The target was the phosphocarrier protein HPr from Bacillota.

Target sequence: MTQRTVTIKTSLDARQAAYFVQTASKFNSEIQVSVEDKKINAKSIMGTIALNMKEGQTATIFADGADEALAVEELAAVLC

Starting nanobody, numbered sequentially along the chain: QVQLQESGGGLVQAGGSLKLSCTASGLVSSLAVMGWFRQIARKKREFVASILIEYGIPNYLDSVKGRFIISRDDAKNTLYLQMNSLKPEDTAVYYCAAALRIGPEPLPEYFDYWGQGTQVTVSS

None of these binders was made or tested, and all structures and binding effects are computed predictions.

The first candidate changed the binder's tyrosine 55 to phenylalanine in CDR2, where the tyrosine rested on the target's Ala18 and Ile45. Against the running best, then the starting design, it likely lost on binding by a wide margin. Phe55 kept the contact with Ile45 but not with Ala18. Since only a hydroxyl had been removed, that group probably helped the side chain span both residues.

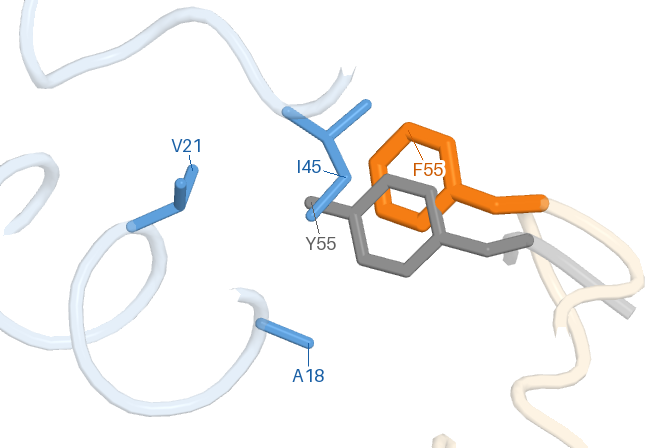
Tyrosine 55 (gray, the old side chain) to phenylalanine (orange, the new), with the target's Ala18, Val21 and Ile45 in blue. The close-ups each come from a single predicted structure, whose polar contacts are dashed; the discussion ignores those that don't recur across predictions.

In CDR3, isoleucine 102 was changed to proline. The isoleucine lay against the target's Ala18, Tyr19 and Gln22 and made a backbone hydrogen bond to Gln22. In this mutant, predicted binding was greatly diminished. The complex could not be modelled reliably. Proline restricts the backbone and lacks an amide hydrogen, so it may have upset both packing and hydrogen bonding.

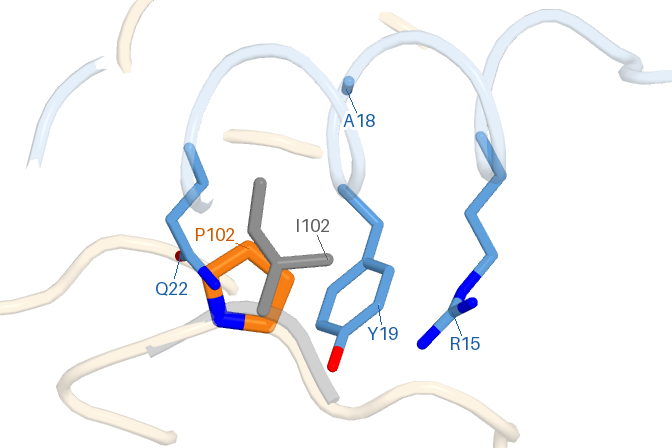
Isoleucine 102 to proline, overlaid on the earlier pose, with target residues Arg15, Ala18, Tyr19 and Gln22.

The next substitution, arginine 101 to proline, replaced a CDR3 residue that only grazed the target's Gln22 and Lys26. Taken alone, it was expected to make binding far weaker than that of the running best. No dependable binding geometry emerged. With so little direct contact at stake, a plausible cause was distortion of the loop beside Ile102.

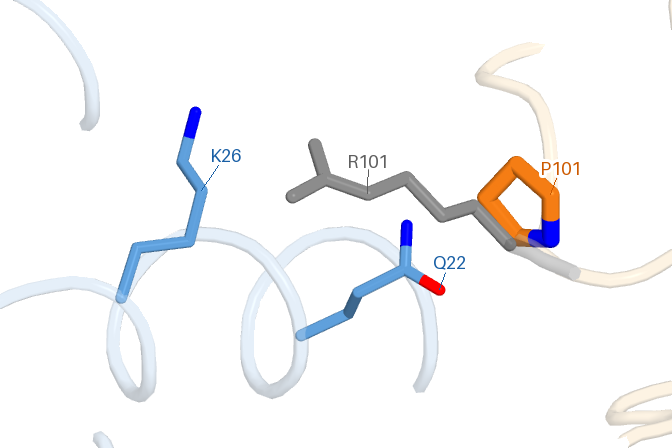
Arginine 101 to proline, near the target's Gln22 and Lys26.

Glutamate 54 to lysine reversed a charge in CDR2, at a position with no lasting contact with the target. With this substitution applied, binding was predicted to fall steeply. The nanobody's placement became uncertain, and the contacts offered no explanation.

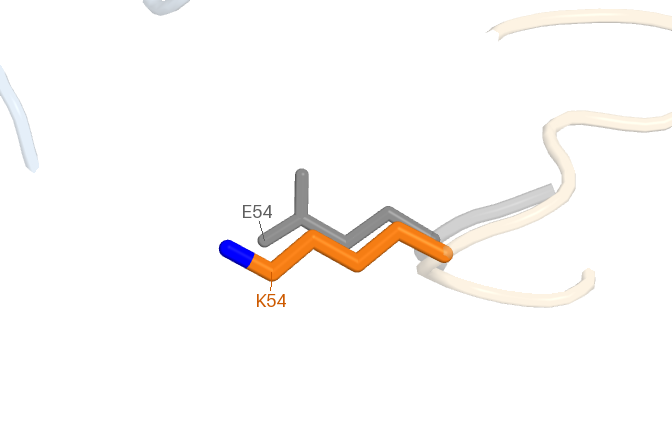
Glutamate 54 to lysine, overlaid on the earlier pose, with no target residue close enough to draw.

Isoleucine 102 to serine put a small polar residue where the isoleucine had met the target's Ala18, Tyr19 and Gln22. When binding was computed, the candidate bound far less strongly than the running best. It had no well-defined position on HPr, probably because serine offered too little nonpolar surface to cover that stretch of helix.

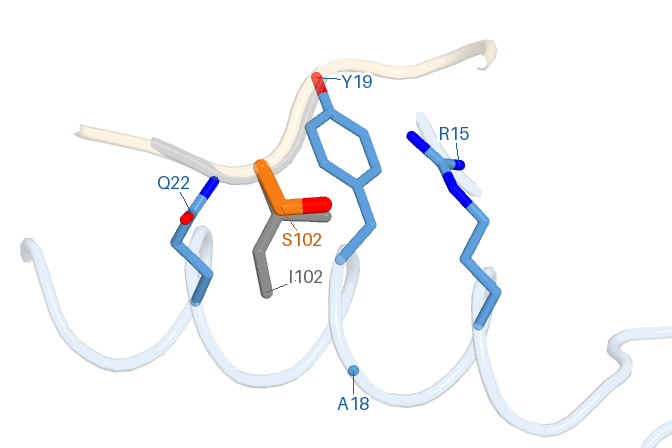
Isoleucine 102 to serine, set on the earlier pose beside the target's Arg15, Ala18, Tyr19 and Gln22.

Further along CDR3, proline 104 was changed to valine. The proline leaned on the target's Tyr19, and its backbone formed a hydrogen bond with Arg15. According to the prediction, the candidate bound much worse than the running best. No trustworthy model of the complex resulted. Valine is similarly small and nonpolar, which suggested that the proline ring and its hold on the backbone mattered.

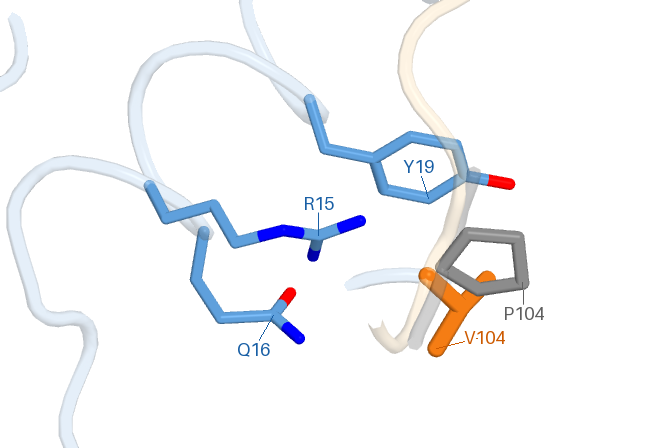
Proline 104 to valine, overlaid on the earlier pose, with the target's Arg15, Gln16 and Tyr19.

Proline 104 to phenylalanine brought an aromatic ring to the same contact with the target's Arg15 and Tyr19. Against the running best, it likely lost heavily on binding. Its orientation on the target was unresolved. Although aromatic rings can stack on tyrosine, this one apparently could not make up for the shape that proline gave the loop.

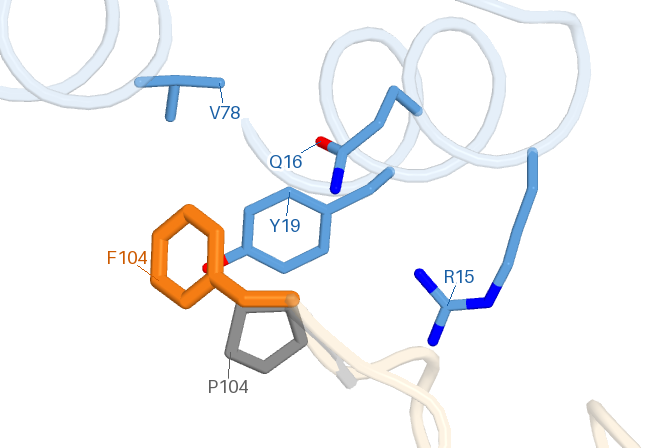
Proline 104 to phenylalanine, set on the earlier pose, with the target's Arg15, Gln16, Tyr19 and Val78.

Another candidate changed arginine 101 to tyrosine, at the position that brushed the target's Gln22 and Lys26. Modelled binding of the mutant was sharply reduced. The prediction settled on no clear complex. As both tyrosine and proline had fared badly here, arginine's charge or flexible length may have contributed more than its light contacts implied.

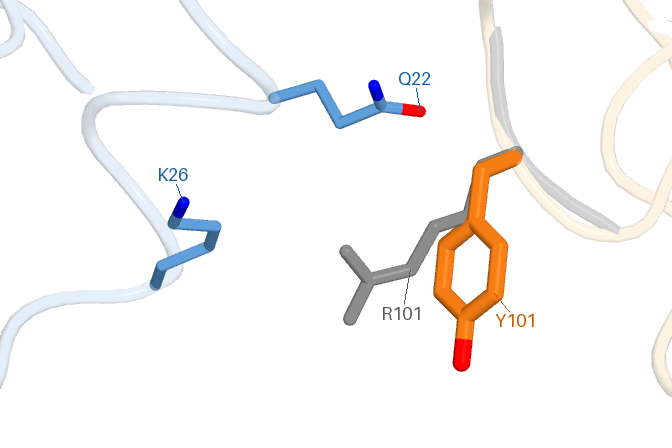
Arginine 101 to tyrosine, overlaid on the earlier pose near the target's Gln22 and Lys26.

Glutamate 105 to arginine reversed the charge of a CDR3 residue in marginal contact with the target's Arg15. On its own, this substitution was predicted to tighten binding, and the candidate became the running best. Arg105 likewise only skimmed Arg15, so the contacts did not explain the gain. A broader attraction to this acidic target was one possibility. Arg105 was carried forward.

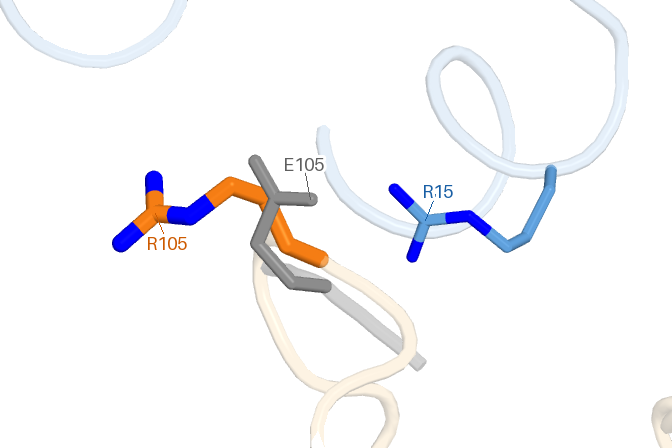
Glutamate 105 to arginine, beside the target's Arg15.

On that background, glycine 103 was changed to tyrosine. The glycine, also in CDR3, made a backbone hydrogen bond to the target's Arg15. With tyrosine in place, binding was expected to drop a long way. The hydrogen bond survived, but Arg15 now touched the binder's Pro106 and no longer its Asn59. The bulky ring may have shifted how the loops sat around the arginine.

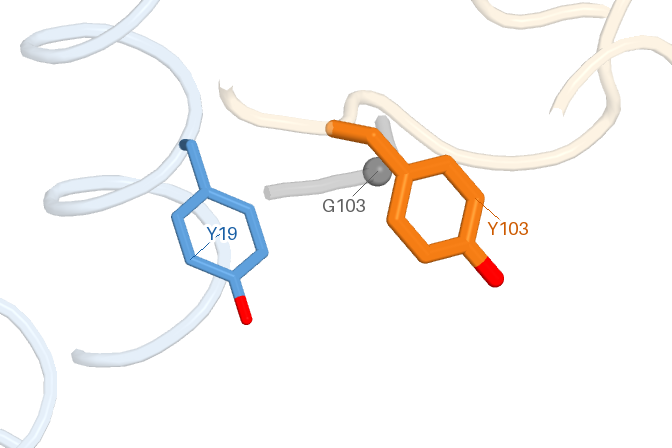
Glycine 103 to tyrosine, beside the target's Tyr19.

Glycine 103 to serine added a much smaller side chain at the same backbone link to the target's Arg15. In the computed assessment, this candidate bound less strongly than the running best, though the loss was smaller than with tyrosine. The hydrogen bond again remained. Together, the two substitutions suggested a tight space or a backbone conformation best suited to glycine.

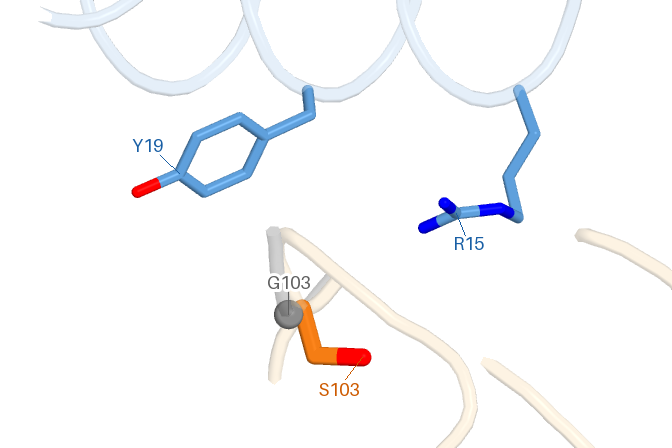
Glycine 103 to serine, with the target's Arg15 and Tyr19.

Proline 58 to leucine altered a CDR2 residue that had no consistent contact with HPr. According to the prediction, the candidate bound better than the running best, and it took over that place. Leu58 made no steady contact either, but the target's Arg15 gained a hydrogen bond to the backbone of the binder's Arg105 and packing against Pro106. The effect seemed indirect, perhaps a relaxation of CDR2 that let CDR3 settle more closely. Leu58 was retained alongside Arg105.

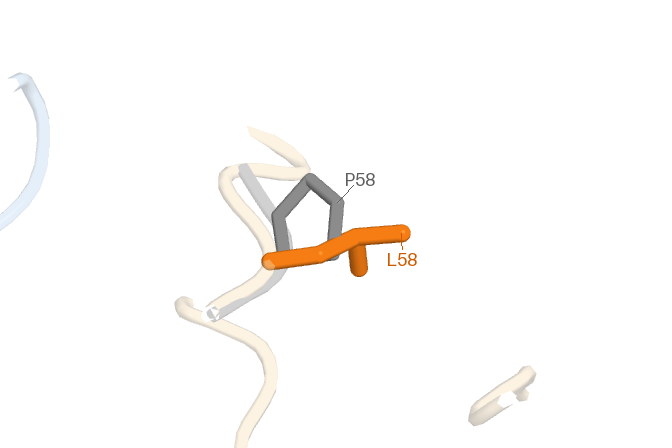
Proline 58 to leucine, with no target residue near enough to be shown.

Tyrosine 55 to glycine removed the side chain that bridged the target's Ala18 and Ile45. Set against the running best, the candidate likely lost a great deal of binding. It could not be placed on the target with confidence. Together with the phenylalanine result, this pointed to a need for the whole tyrosine, both ring and hydroxyl.

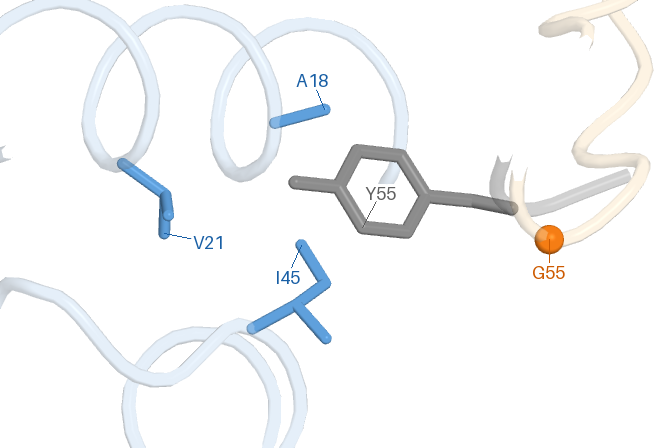
Tyrosine 55 to glycine, overlaid on the earlier pose, with the target's Ala18, Val21 and Ile45.

Isoleucine 102 to methionine offered a longer, unbranched side chain at the contact with the target's Ala18, Tyr19 and Gln22. The mutant's predicted binding was diminished. Met102 kept all those contacts, including the hydrogen bond, and also reached Arg15, while the binder's Leu52 lost the packing it had against that arginine. Nonpolar bulk apparently preserved the binding mode, but the stiffer, branched isoleucine seemed the better fit.

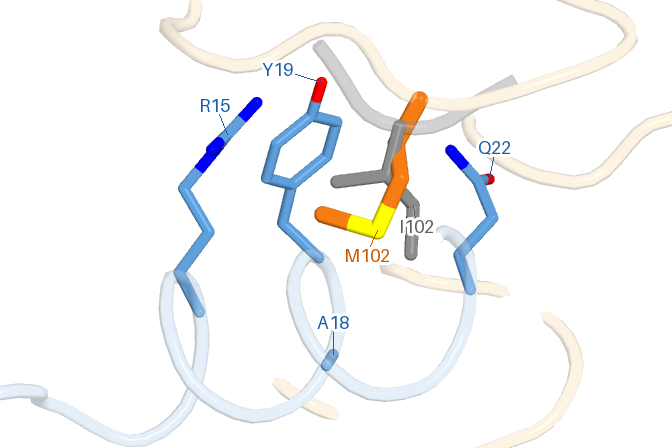
Isoleucine 102 to methionine, among the target's Arg15, Ala18, Tyr19 and Gln22.

In CDR2, isoleucine 57 was changed to leucine, its isomer, where it sat against the target's Ala14. Taken alone, the substitution was expected to leave binding much looser than in the running best. Leu57 still touched Ala14, so no lost contact accounted for the drop. The position of the side chain's branch may have governed how closely it fitted.

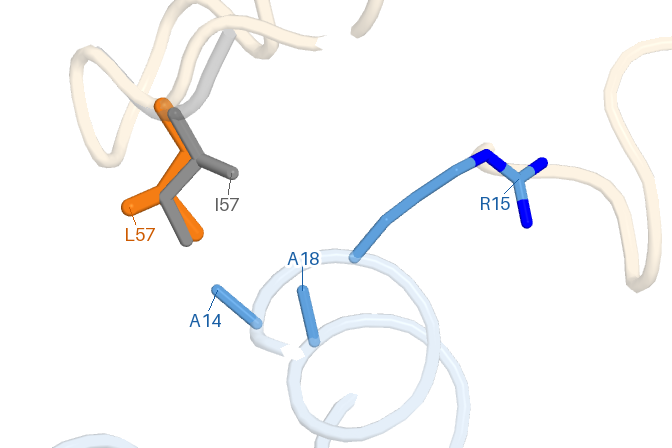
Isoleucine 57 to leucine, with the target's Ala14, Arg15 and Ala18.

Isoleucine 102 to glycine took away the side chain that covered the target's Ala18, Tyr19 and Gln22. Once this was applied, computed binding went down sharply. No convincing arrangement of the two proteins was found. As with serine, missing nonpolar bulk was the likely cause, perhaps compounded by a more mobile loop.

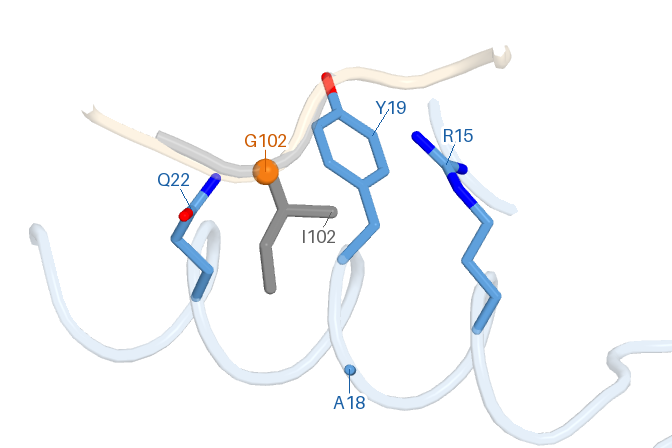
Isoleucine 102 to glycine, set on the earlier pose, with the target's Arg15, Ala18, Tyr19 and Gln22.

Asparagine 59 to threonine changed a CDR2 residue that lay against the target's Arg15. When its binding was modelled, the candidate bound more strongly than the running best, and the substitution was kept. Thr59 still met Arg15, while the binder's Pro106 no longer did. Threonine's methyl group may have suited the nonpolar stem of the arginine, although the contacts alone did not establish this.

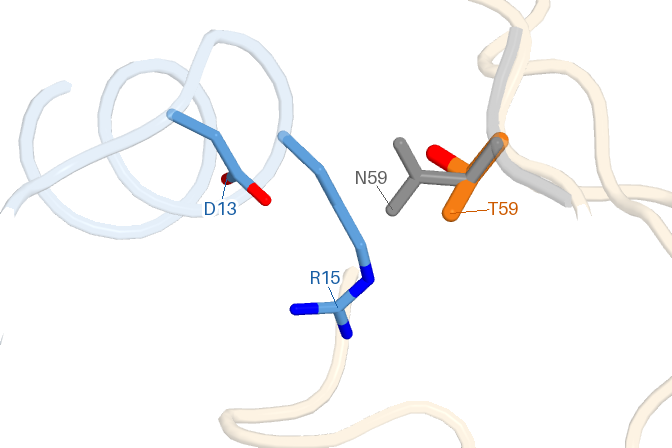
Asparagine 59 to threonine, with the target's Asp13 and Arg15.

That candidate was the best overall, combining glutamate 105 to arginine, proline 58 to leucine and asparagine 59 to threonine. It was predicted to bind far better than the starting design, and its interface was modelled with confidence.

Final sequence: QVQLQESGGGLVQAGGSLKLSCTASGLVSSLAVMGWFRQIARKKREFVASILIEYGILTYLDSVKGRFIISRDDAKNTLYLQMNSLKPEDTAVYYCAAALRIGPRPLPEYFDYWGQGTQVTVSS

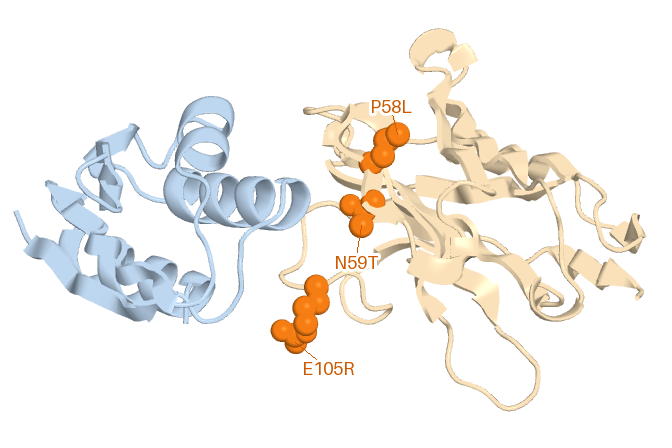
The final complex, with HPr in pale blue, the nanobody in pale orange and the substituted side chains as orange spheres.

The predictions favored a binder that surrounded the target's Arg15 and fitted closely along its helix. In the final model, the backbones of the binder's Gly103, Pro104 and Arg105 formed hydrogen bonds to Arg15, while Leu52 and Thr59 pressed against it. This arrangement did best with no side chain at position 103 and with proline at 104, against the target's Tyr19. The remaining packing favored branched, nonpolar isoleucines at 57, on Ala14, and at 102, on Ala18, Tyr19 and Gln22, along with a complete tyrosine at 55 across Ala18 and Ile45 and an arginine at 101 beside Gln22.

The predicted gains came from around this core, with arginine at 105, leucine at 58 and threonine at 59. The changes to avoid were shrinking or lengthening Ile102, adding a side chain to Gly103, replacing Pro104 or Arg101, and even conservative exchanges at Tyr55 and Ile57. Lack of contact did not make a position safe to alter, since the predictions also strongly preferred glutamate to lysine at 54.